Substitutions in an antibody Fv designed against a DUF4426 protein

The target was a DUF4426 domain-containing protein from Pseudomonadales.

Target sequence: MRHLLLFCLLLLSFTALAERKVNLAGLEVHYNVFNASYLQKNIAEAAGIMHSSQQAVVNITVLKGGTPTAVTIKGELRDLLGKKTALAFRENHYQGGVYYLAQFPIFQREILRFFIELQETGGAVQRFDFTQEIFPGV

Starting Fv, with heavy (H:) and light (L:) chains each numbered sequentially: VH: QVQLVQSGAEVKKPGASVKVSCKASGYTSPYIFYNWMRQAPGQGLEWMGWILVLGSVTKYADKFQGRVTFTLDTSISTAYMELSRLRSDDTAVYYCARPAEHSYSLAYWGQGTLVTVSS VL: DVVMTQSPLSLPVTLGQPASISCRSSQSPDQLFADMGFHWYLQKPGQSPQLLIYKASDRASGVPDRFSGSGSGTDFTLKISRVEAEDVGVYYCMQVLDASRTFGQGTKLEIK

Predicted structure:
């Protein structure tokens, strides 16, 4: 039940943010970045996320034909000056669904570039990037 | 489809300034980087810097630091490049370009603006 | 500072024959996602540059499949399997590294 609520909440948040997706070789990839304190504490704990106003989370969900699909995933973020931080993604499961979370510290307003590589089993490597403004929580 | 339309050719004297405009039509977002390049006659492309729509954050190539200024007017989807203290070797075609939404390639280019600096 | 070195700078090619252009970055070969910041442009005579290949190997919209890009790290290659008259122009590589962008010197392709 908690994982259903978290998974639905994350999917609903992505759909509410429209234009936060990319299509790559038949994969529909949804991406969202938010402050970890926006999750209720019990939901963050269930997802393995440190609940803090000074932590942000990037969520990646890959759909194939509307169905969440497992991938291998790696990523890196960079600030506007090019300083790099590796993204350590965790795979989370819910009732045959799958999604990916990585958290990183956020101490001030940042404008960050995200570089993502993902690969479906038996598929080609797919890559994309995006820019996102992120704030620490209150 | 994105289109970039630049202002017309200009003739300037050494020491003057020039301001080139780049009006975008089509999709836009606060996460777009408008890049400026130039190309002297018979020479290659040279990157001058970029401006990010969100917060009007700028990066200038070291060679142009202190002489170039990028600005935006988001109400009319127009980017501006101003180059001051012009010299004869600033004679070039100046281009604006921007990426597609999910790429940092320069997918869309303006038609170019010839700036001639002569006494 | 990054230096992008293209080779050759002048490329006369017989119509219908293959062509190959290389580009080398002076930066470290151990950069993750370096290929995502590597792009090729074609400037036809009298025109603005146009995107040809992005992310080292992806063809831009409308680019024929006789164009292909490859490479990783510091060494990248653009190939044309069969040169046509419309391929005449100057080819530029560009690398996005950190916050900066750097163009190669250009390779002028012409029919001999």
């Amino acid at each position: 039940m908690r994982h259903l609520l978290l998974f639905c909440l994350l999917l609903l948040s992505f759909t509410a943010l429209a234009e936060r997706k990319v299509n790559l070789a038949g994969l529909e990839v949804h991406y969202n970045v938010f402050n970890a304190s926006y999750l209720q504490k019990n939901i963050a704990e269930a997802a393995g996320i440190m609940h803090s106003s000074q932590q942000a989370v990037v969520n990646i969900t890959v759909l194939k034909g509307g169905t969440p699909t497992a991938v291998t995933i790696k990523g890196e973020l960079r600030d506007l000056l090019g300083k790099k931080t590796a993204l350590a993604f965790r795979e989370n499961h819910y009732q045959g669904g799958v999604y990916y979370l990585a958290q990183f510290p956020i101490f001030q307003r940042e404008i960050l570039r995200f570089f993502i590589e993902l690969q479906e089993t038996g598929g080609a490597v797919q890559r994309f990037d995006f820019t996102q403004e992120i704030f620490p929580g209150v | 489809q994105v289109q970039l339309v630049q202002s017309g050719a200009e003739v300037k004297k050494p020491g003057a300034s020039v301001k080139v405009s780049c009006k975008a039509s089509g999709y836009t977002s606060p996460y777009i980087f408008y890049n400026w390049m130039r190309q002297a006659p018979g020479q290659g492309l040279e990157w001058m810097g970029w401006i990010l729509v969100l917060g009007s954050v700028t990066k200038y190539a070291d060679k142009f630091q202190g002489r170039v200024t990028f600005t935006l007017d988001t109400s009319i989807s127009t980017a501006y490049m101003e180059l001051s203290r012009l010299r004869s070797d600033d004679t070039a075609v100046y281009y604006c370009a921007r990426p597609a939404e999910h790429s940092y390639s320069l997918a869309y280019w303006g038609q170019g603006t010839l700036v001639t600096v002569s006494s | 500072d990054v230096v992008m070195t293209q080779s050759p700078l002048s490329l006369p090619v017989t119509l219908g024959q293959p062509a190959s252009i290389s580009c080398r970055s002076s930066q470290s070969p151990d950069q993750l996602f370096a290929d995502m910041g590597f792009h090729w442009y074609l400037q036809k005579p009298g025109q603005s540059p146009q995107l040809l290949i992005y992310k080292a190997s992806d063809r831009a919209s409308g680019v024929p499949d006789r164009f292909s890009g490859s490479g990783s790290g510091t060494d990248f290659t653009l190939k044309i399997s069969r040169v046509e008259a419309e391929d005449v122009g100057v080819y530029y590589c560009m690398q996005v590294l950190d916050a900066s962008r750097t163009f190669g010197q250009g390779t002028k392709l012409e029919i001999k």

All structures and binding effects described here were computed rather than measured.

The first mutant changed H:Ser103 to Thr and L:Phe33 to Thr. The serine only grazed target Asp129, whereas the phenylalanine lay against target strand residues Gly75, Glu76, Phe115 and Glu117. With these substitutions, the binder was expected to bind much less tightly than the starting design, which remained the current lead. No reliable model of the complex emerged, but threonine was probably too small and polar to cover the surface under the ring.

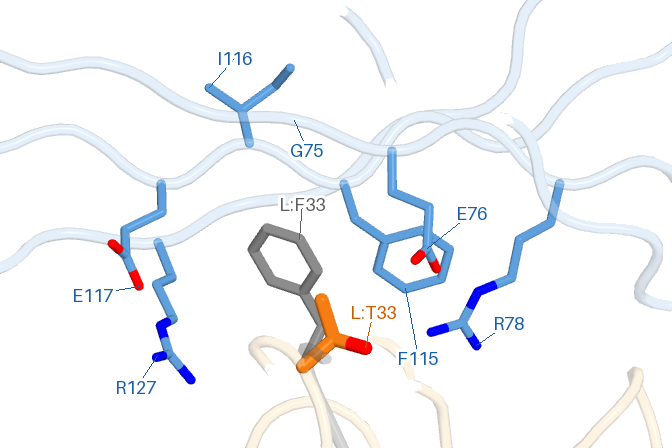
L:Phe33 to Thr, overlaid on the starting pose near target Glu76, Phe115 and Glu117, with the old side chain gray, the new one orange and target residues blue. These views use one predicted model apiece and draw its polar contacts as dashes; a bond that most other predictions lack is treated as absent in the text.

The second mutant changed H:Glu101, which sat near the like charge of target Glu19, to His, and L:Asp35, which formed a salt bridge with target Arg127, to Glu. If both were made, the prediction ran, the binder would bind worse than the current lead. Its placement was uncertain. Any relief of repulsion may have been outweighed by a longer acid fitting poorly against the arginine.

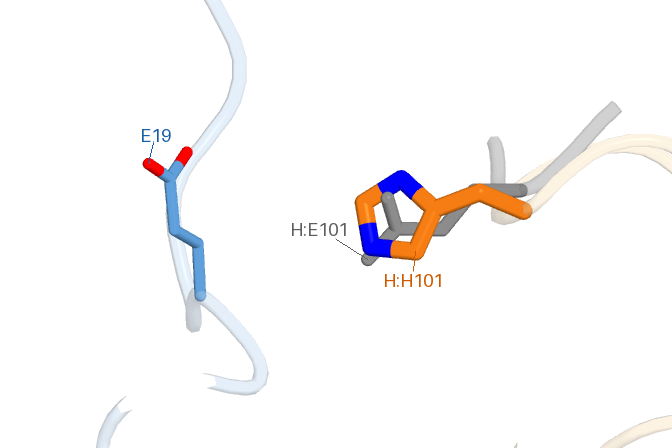
H:Glu101 to His, shown with target Glu19.

The third mutant combined H:Tyr31 to Asn with H:Glu101 to Met. The tyrosine rested along target Thr131, Gln132 and Glu133, and the glutamate lay near target Glu19. The predicted effect on binding was strongly detrimental. The new contacts could not be assigned, although asparagine seemed unlikely to replace a broad ring lying on a strand.

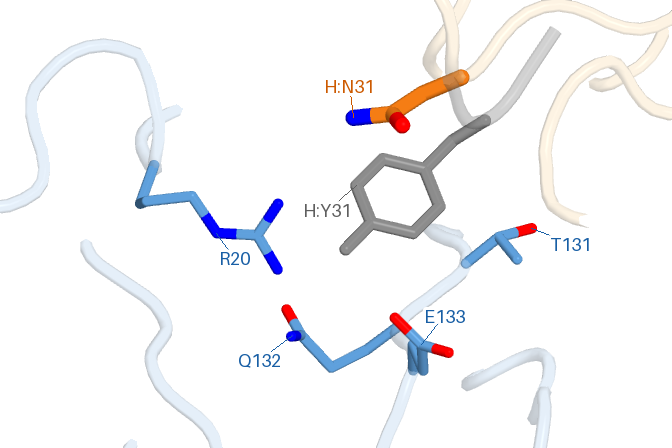
H:Tyr31 to Asn, overlaid on the starting pose beside target Thr131, Gln132 and Glu133.

The fourth mutant changed H:Leu54, which contacted target Ile111 and Glu133, to Gln, and L:Phe33, which covered the patch around target Phe115, to Ser. With this pair, the binder was expected to bind far less tightly than the current lead. No dependable pose was obtained. Both substitutions put polar groups where nonpolar side chains had met the target, so either could have been responsible.

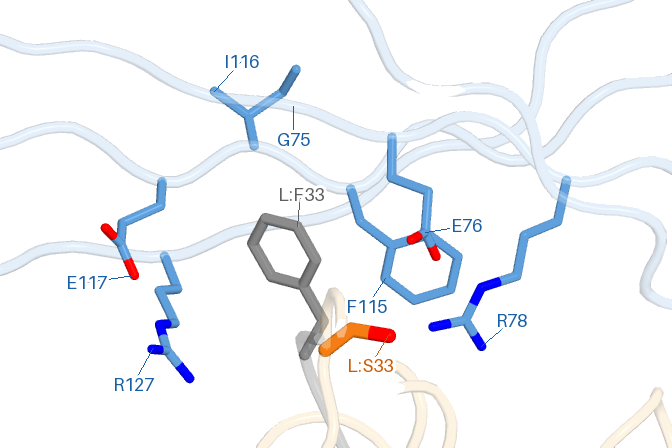
L:Phe33 to Ser, overlaid on the starting pose near target Gly75, Glu76 and Phe115.

The fifth mutant changed H:Tyr31 to Arg and H:Leu54 to Val. Both original residues touched target Glu133, with the tyrosine also on Thr131 and Gln132 and the leucine on Ile111. If these substitutions were made, binding was predicted to be much worse. The complex could not be modelled with confidence. Arginine might have paired with the glutamate, but losing the ring or shortening the leucine plausibly cost more.

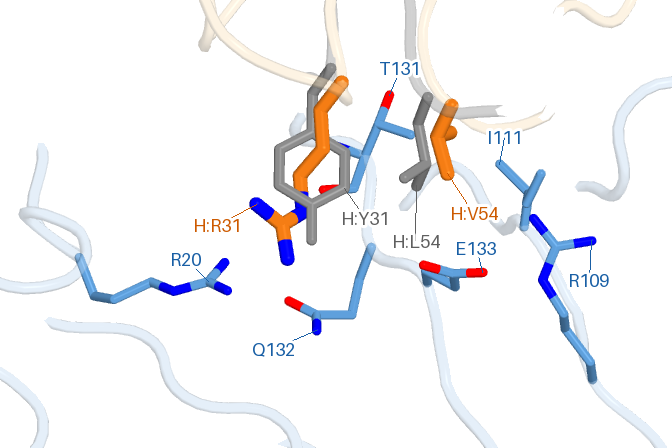
H:Tyr31 to Arg and H:Leu54 to Val, shown with target Ile111, Thr131, Gln132 and Glu133.

The sixth mutant changed H:Phe33 to Trp and H:Tyr104 to Thr. The phenylalanine touched target Leu80, while the tyrosine, in CDR-H3, lay against target Arg113 and Asp129 and hydrogen-bonded to Thr131. The computed effect on binding was strongly favorable, and this mutant became the current lead. H:Trp33 kept the Leu80 contact, reached target Arg113 and Thr131, and took over the hydrogen bond to the latter. H:Thr104 met target Phe115 and bonded through its backbone to Asp129. Nearby, H:Tyr31 gained a hydrogen bond to the backbone of target Glu133, and H:His102 lost one to target Lys21 while gaining contact with Phe128. The smaller residue may have let CDR-H3 settle against the strand, although neither substitution was tested alone.

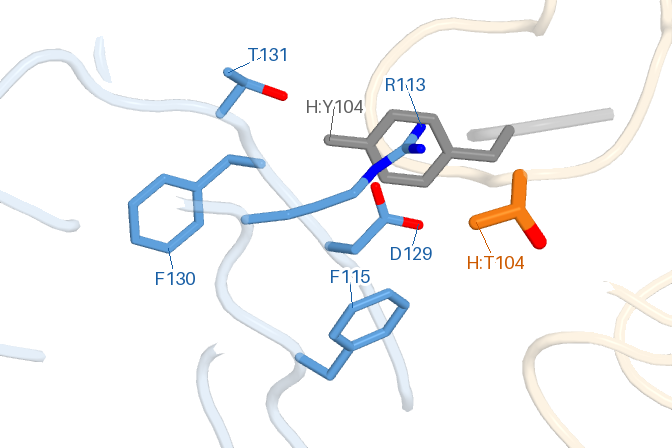
H:Tyr104 to Thr, shown with target Arg113, Phe115, Asp129 and Thr131.

The seventh mutant changed H:Leu54, still against target Ile111 and Glu133, to Gln, and H:Ser103, in marginal contact with target Asp129, to Lys. With these changes, the binder was expected to bind much less tightly than the current lead. H:Gln54 stayed on Ile111 and hydrogen-bonded to Glu133, and H:Lys103 formed a salt bridge with Asp129. However, H:Tyr31 lost its contact with target Gln132 and its bond to Glu133, and H:Trp33 lost its bond to target Thr131. The new polar pairs apparently did not repay the disturbance to their neighbors.

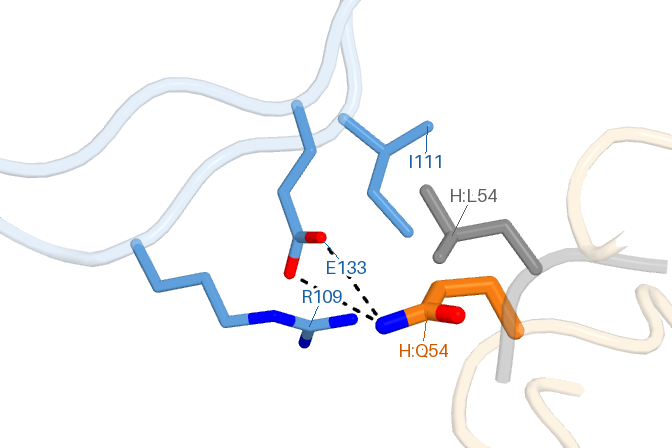
H:Leu54 to Gln, shown with target Arg109, Ile111 and Glu133.

The eighth mutant changed L:Gln31 to Gly and L:Phe33 to Leu, both in CDR-L1. The glutamine hydrogen-bonded to target Lys84, and the phenylalanine lay on target Gly75, Glu76 and Phe115. If both were made, the binder was predicted to bind better, and the mutant became the current lead. L:Leu33 sat against target Arg78 and Phe115. L:Asp30 gained a salt bridge with target Lys84, and the backbones of L:Asp30 and L:Leu32 bonded to target Arg78 and Glu76, respectively, although L:Asp35 lost its salt bridge. A flexible glycine and a smaller, still hydrophobic side chain may together have brought the loop backbone closer to the target.

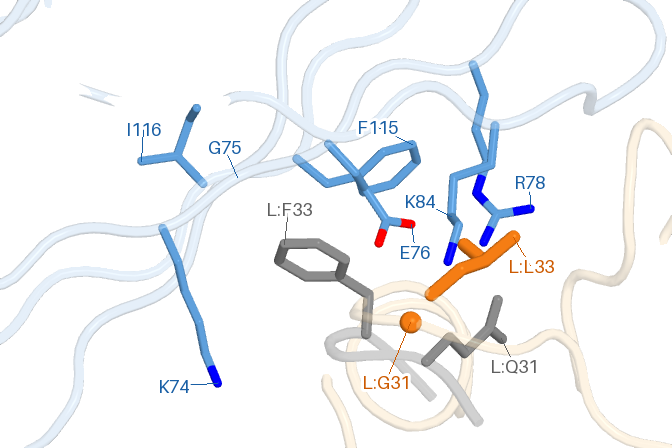
L:Gln31 to Gly and L:Phe33 to Leu, shown with target Glu76, Arg78, Lys84 and Phe115.

The ninth mutant changed H:Trp33 to Gln and L:Asp35 to Tyr. The tryptophan contacted target Leu80 and Arg113 and bonded to Thr131, while the aspartate now only brushed target Arg127. The modelled effect on binding was strongly detrimental. No trustworthy pose was available, leaving loss of aromatic packing and replacement of a small acid near the arginine as possible causes.

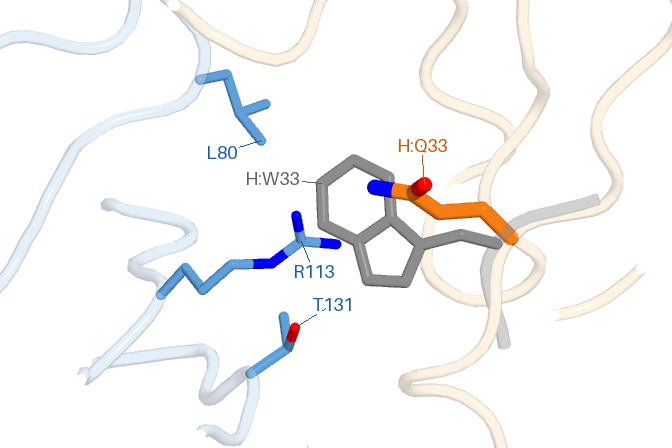
H:Trp33 to Gln, overlaid on the earlier pose beside target Leu80, Arg113 and Thr131.

The tenth mutant changed H:Trp33 back to Phe and L:Asp98 to Gly. The tryptophan engaged target Leu80, Arg113 and Thr131, and the aspartate scarcely reached target Leu81 and Gly82. With these substitutions, the binder was expected to bind more tightly, and both were carried into the current lead. H:Phe33 retained the packing on Leu80 and Arg113 without the hydrogen bond, and L:Gly98 remained peripheral. The contacts did not explain the gain, but tryptophan appeared dispensable here.

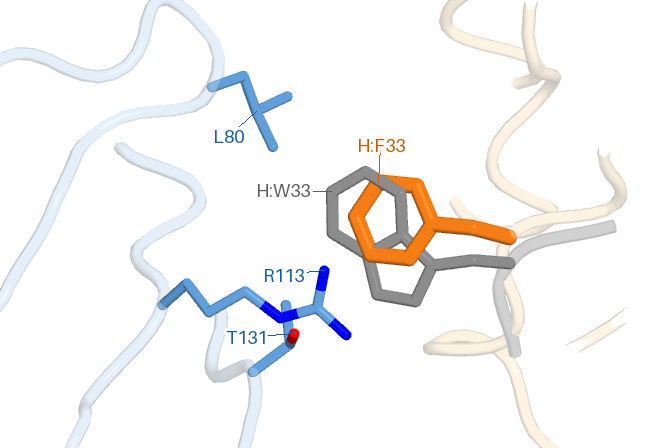
H:Trp33 to Phe, shown with target Leu80, Arg113 and Thr131.

The eleventh mutant changed H:Ile32, which had no persistent target contact, to Ser, and L:Leu32 to Ile. The leucine spanned two target strands, Lys74 through Glu76 and Phe115 through Glu117, with a backbone bond to Glu76. If this pair was introduced, binding was predicted to be worse than for the current lead. L:Ile32 kept those contacts and added target Arg127, against which L:Asp35 also packed. The backbone of H:Ser103 bonded to target Asp129, but H:Thr104 left target Phe115. These shifts offered no clear explanation, and the serine may instead have weakened its own loop.

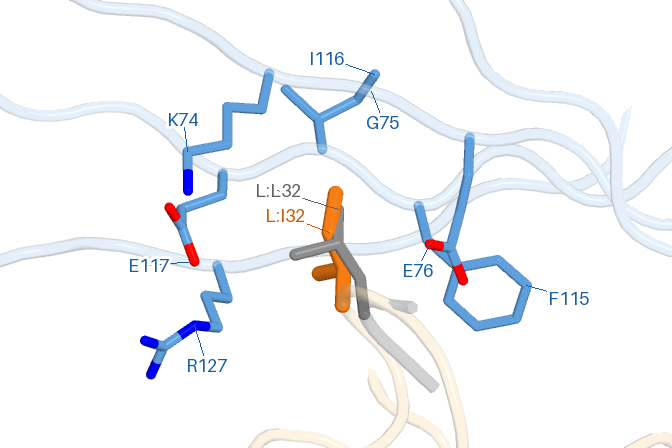
L:Leu32 to Ile, shown with target Lys74, Glu76, Phe115, Glu117 and Arg127.

The twelfth mutant changed H:Leu52 to Lys and L:Asp35 to Gly. In the current lead, the leucine touched target Leu80 and Ile111, and the aspartate again formed a salt bridge with target Arg127. The predicted effect on binding was highly unfavorable. The binding geometry was unresolved, but placing a charge between hydrophobic residues and removing an ion pair were both plausible penalties.

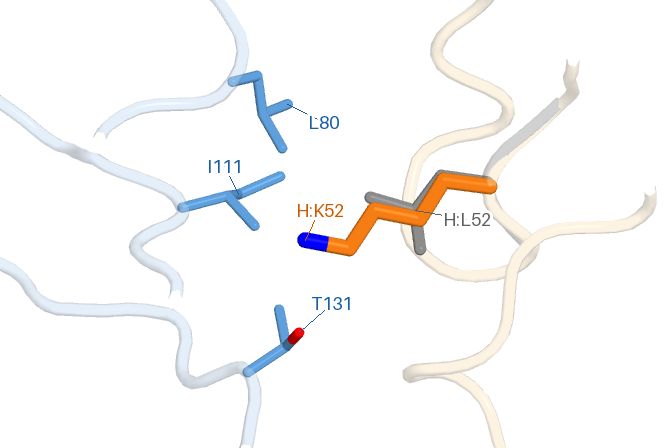
H:Leu52 to Lys, overlaid on the earlier pose near target Leu80, Ile111 and Thr131.

The thirteenth mutant changed L:Leu33 to Glu and L:Met36 to Trp. The leucine lay on target Arg78 and Phe115 with a backbone bond to Glu76, and the methionine contacted target Phe115, Arg127, Phe128 and Asp129. With both substitutions, the binder was expected to bind far less tightly. L:Glu33 formed a salt bridge with Arg78 but lost Phe115 and the backbone bond, and L:Leu32 lost target Ile116. L:Trp36 reached the same residues as methionine. The ion pair was probably a poor exchange for nonpolar packing, though the bulkier tryptophan could also have displaced the loop.

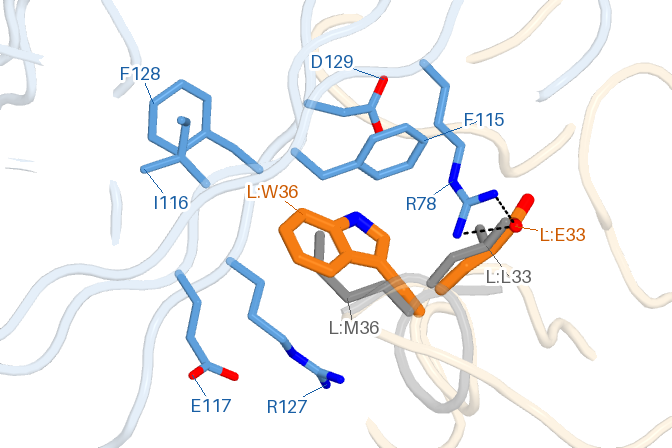
L:Leu33 to Glu and L:Met36 to Trp, shown with target Arg78, Phe115, Arg127 and Asp129.

The fourteenth mutant changed L:Asp30 to Trp and L:Gly98 to Ser. The aspartate paired with target Lys84 and bonded through its backbone to Arg78, while the glycine lay at the fringe of target Leu81 and Gly82. If these changes were made, the binder was predicted to bind much worse than the current lead. It could not be placed reliably, but trading a salt bridge for a bulky neutral ring was a likely contributor.

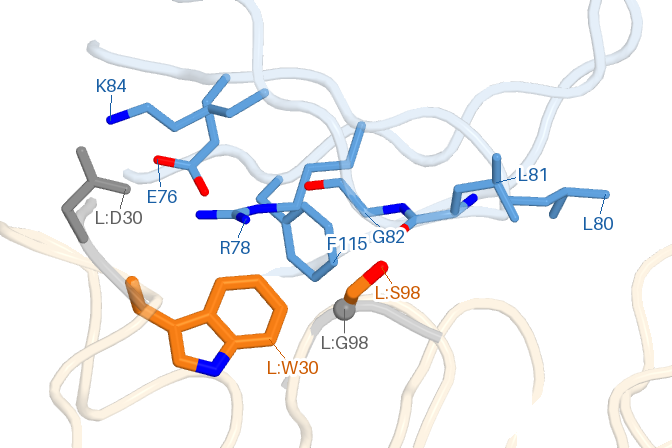
L:Asp30 to Trp and L:Gly98 to Ser, overlaid on the earlier pose near target Arg78, Leu81, Gly82 and Lys84.

The best design overall was the tenth mutant, which had a confidently modelled interface and was predicted to bind far better than the start. It carried H:Tyr104 to Thr, L:Gln31 to Gly, L:Phe33 to Leu and L:Asp98 to Gly.

Final sequence: VH: QVQLVQSGAEVKKPGASVKVSCKASGYTSPYIFYNWMRQAPGQGLEWMGWILVLGSVTKYADKFQGRVTFTLDTSISTAYMELSRLRSDDTAVYYCARPAEHSTSLAYWGQGTLVTVSS VL: DVVMTQSPLSLPVTLGQPASISCRSSQSPDGLLADMGFHWYLQKPGQSPQLLIYKASDRASGVPDRFSGSGSGTDFTLKISRVEAEDVGVYYCMQVLGASRTFGQGTKLEIK

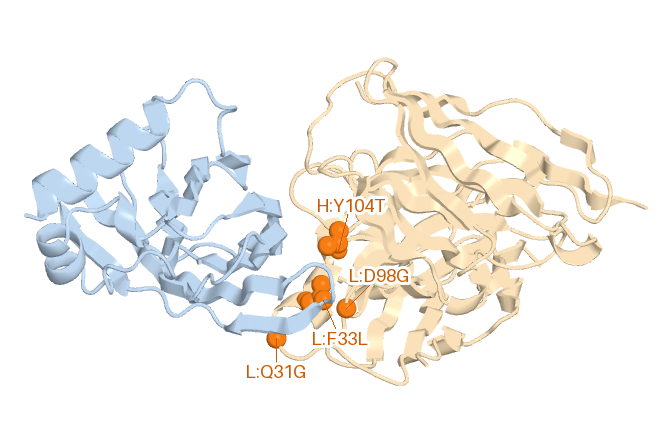
The final complex, with the target pale blue, the binder pale orange and side chains that differ from the start as orange spheres.

Taken together, the predictions favored hydrophobic cover of two target patches, supported by backbone hydrogen bonds to the strands. Around target Leu80 and Ile111, they favored an aromatic residue at H:33 and leucines at H:52 and H:54. Around target Phe115, they favored L:Leu32, L:Leu33, L:Met36 and a compact H:Thr104. H:Tyr31 and H:His102 supplied rings along target Phe128 through Glu133, aspartates at L:30 and L:35 met target Lys84 and Arg127, and glycine suited the peripheral positions L:31 and L:98. Because substitutions came in pairs, these individual preferences remained inferences. The predictions disfavored replacing H:Tyr31 or either aspartate, and putting polar or charged side chains at H:33, H:52, H:54 or L:33, even where a new hydrogen bond or salt bridge formed.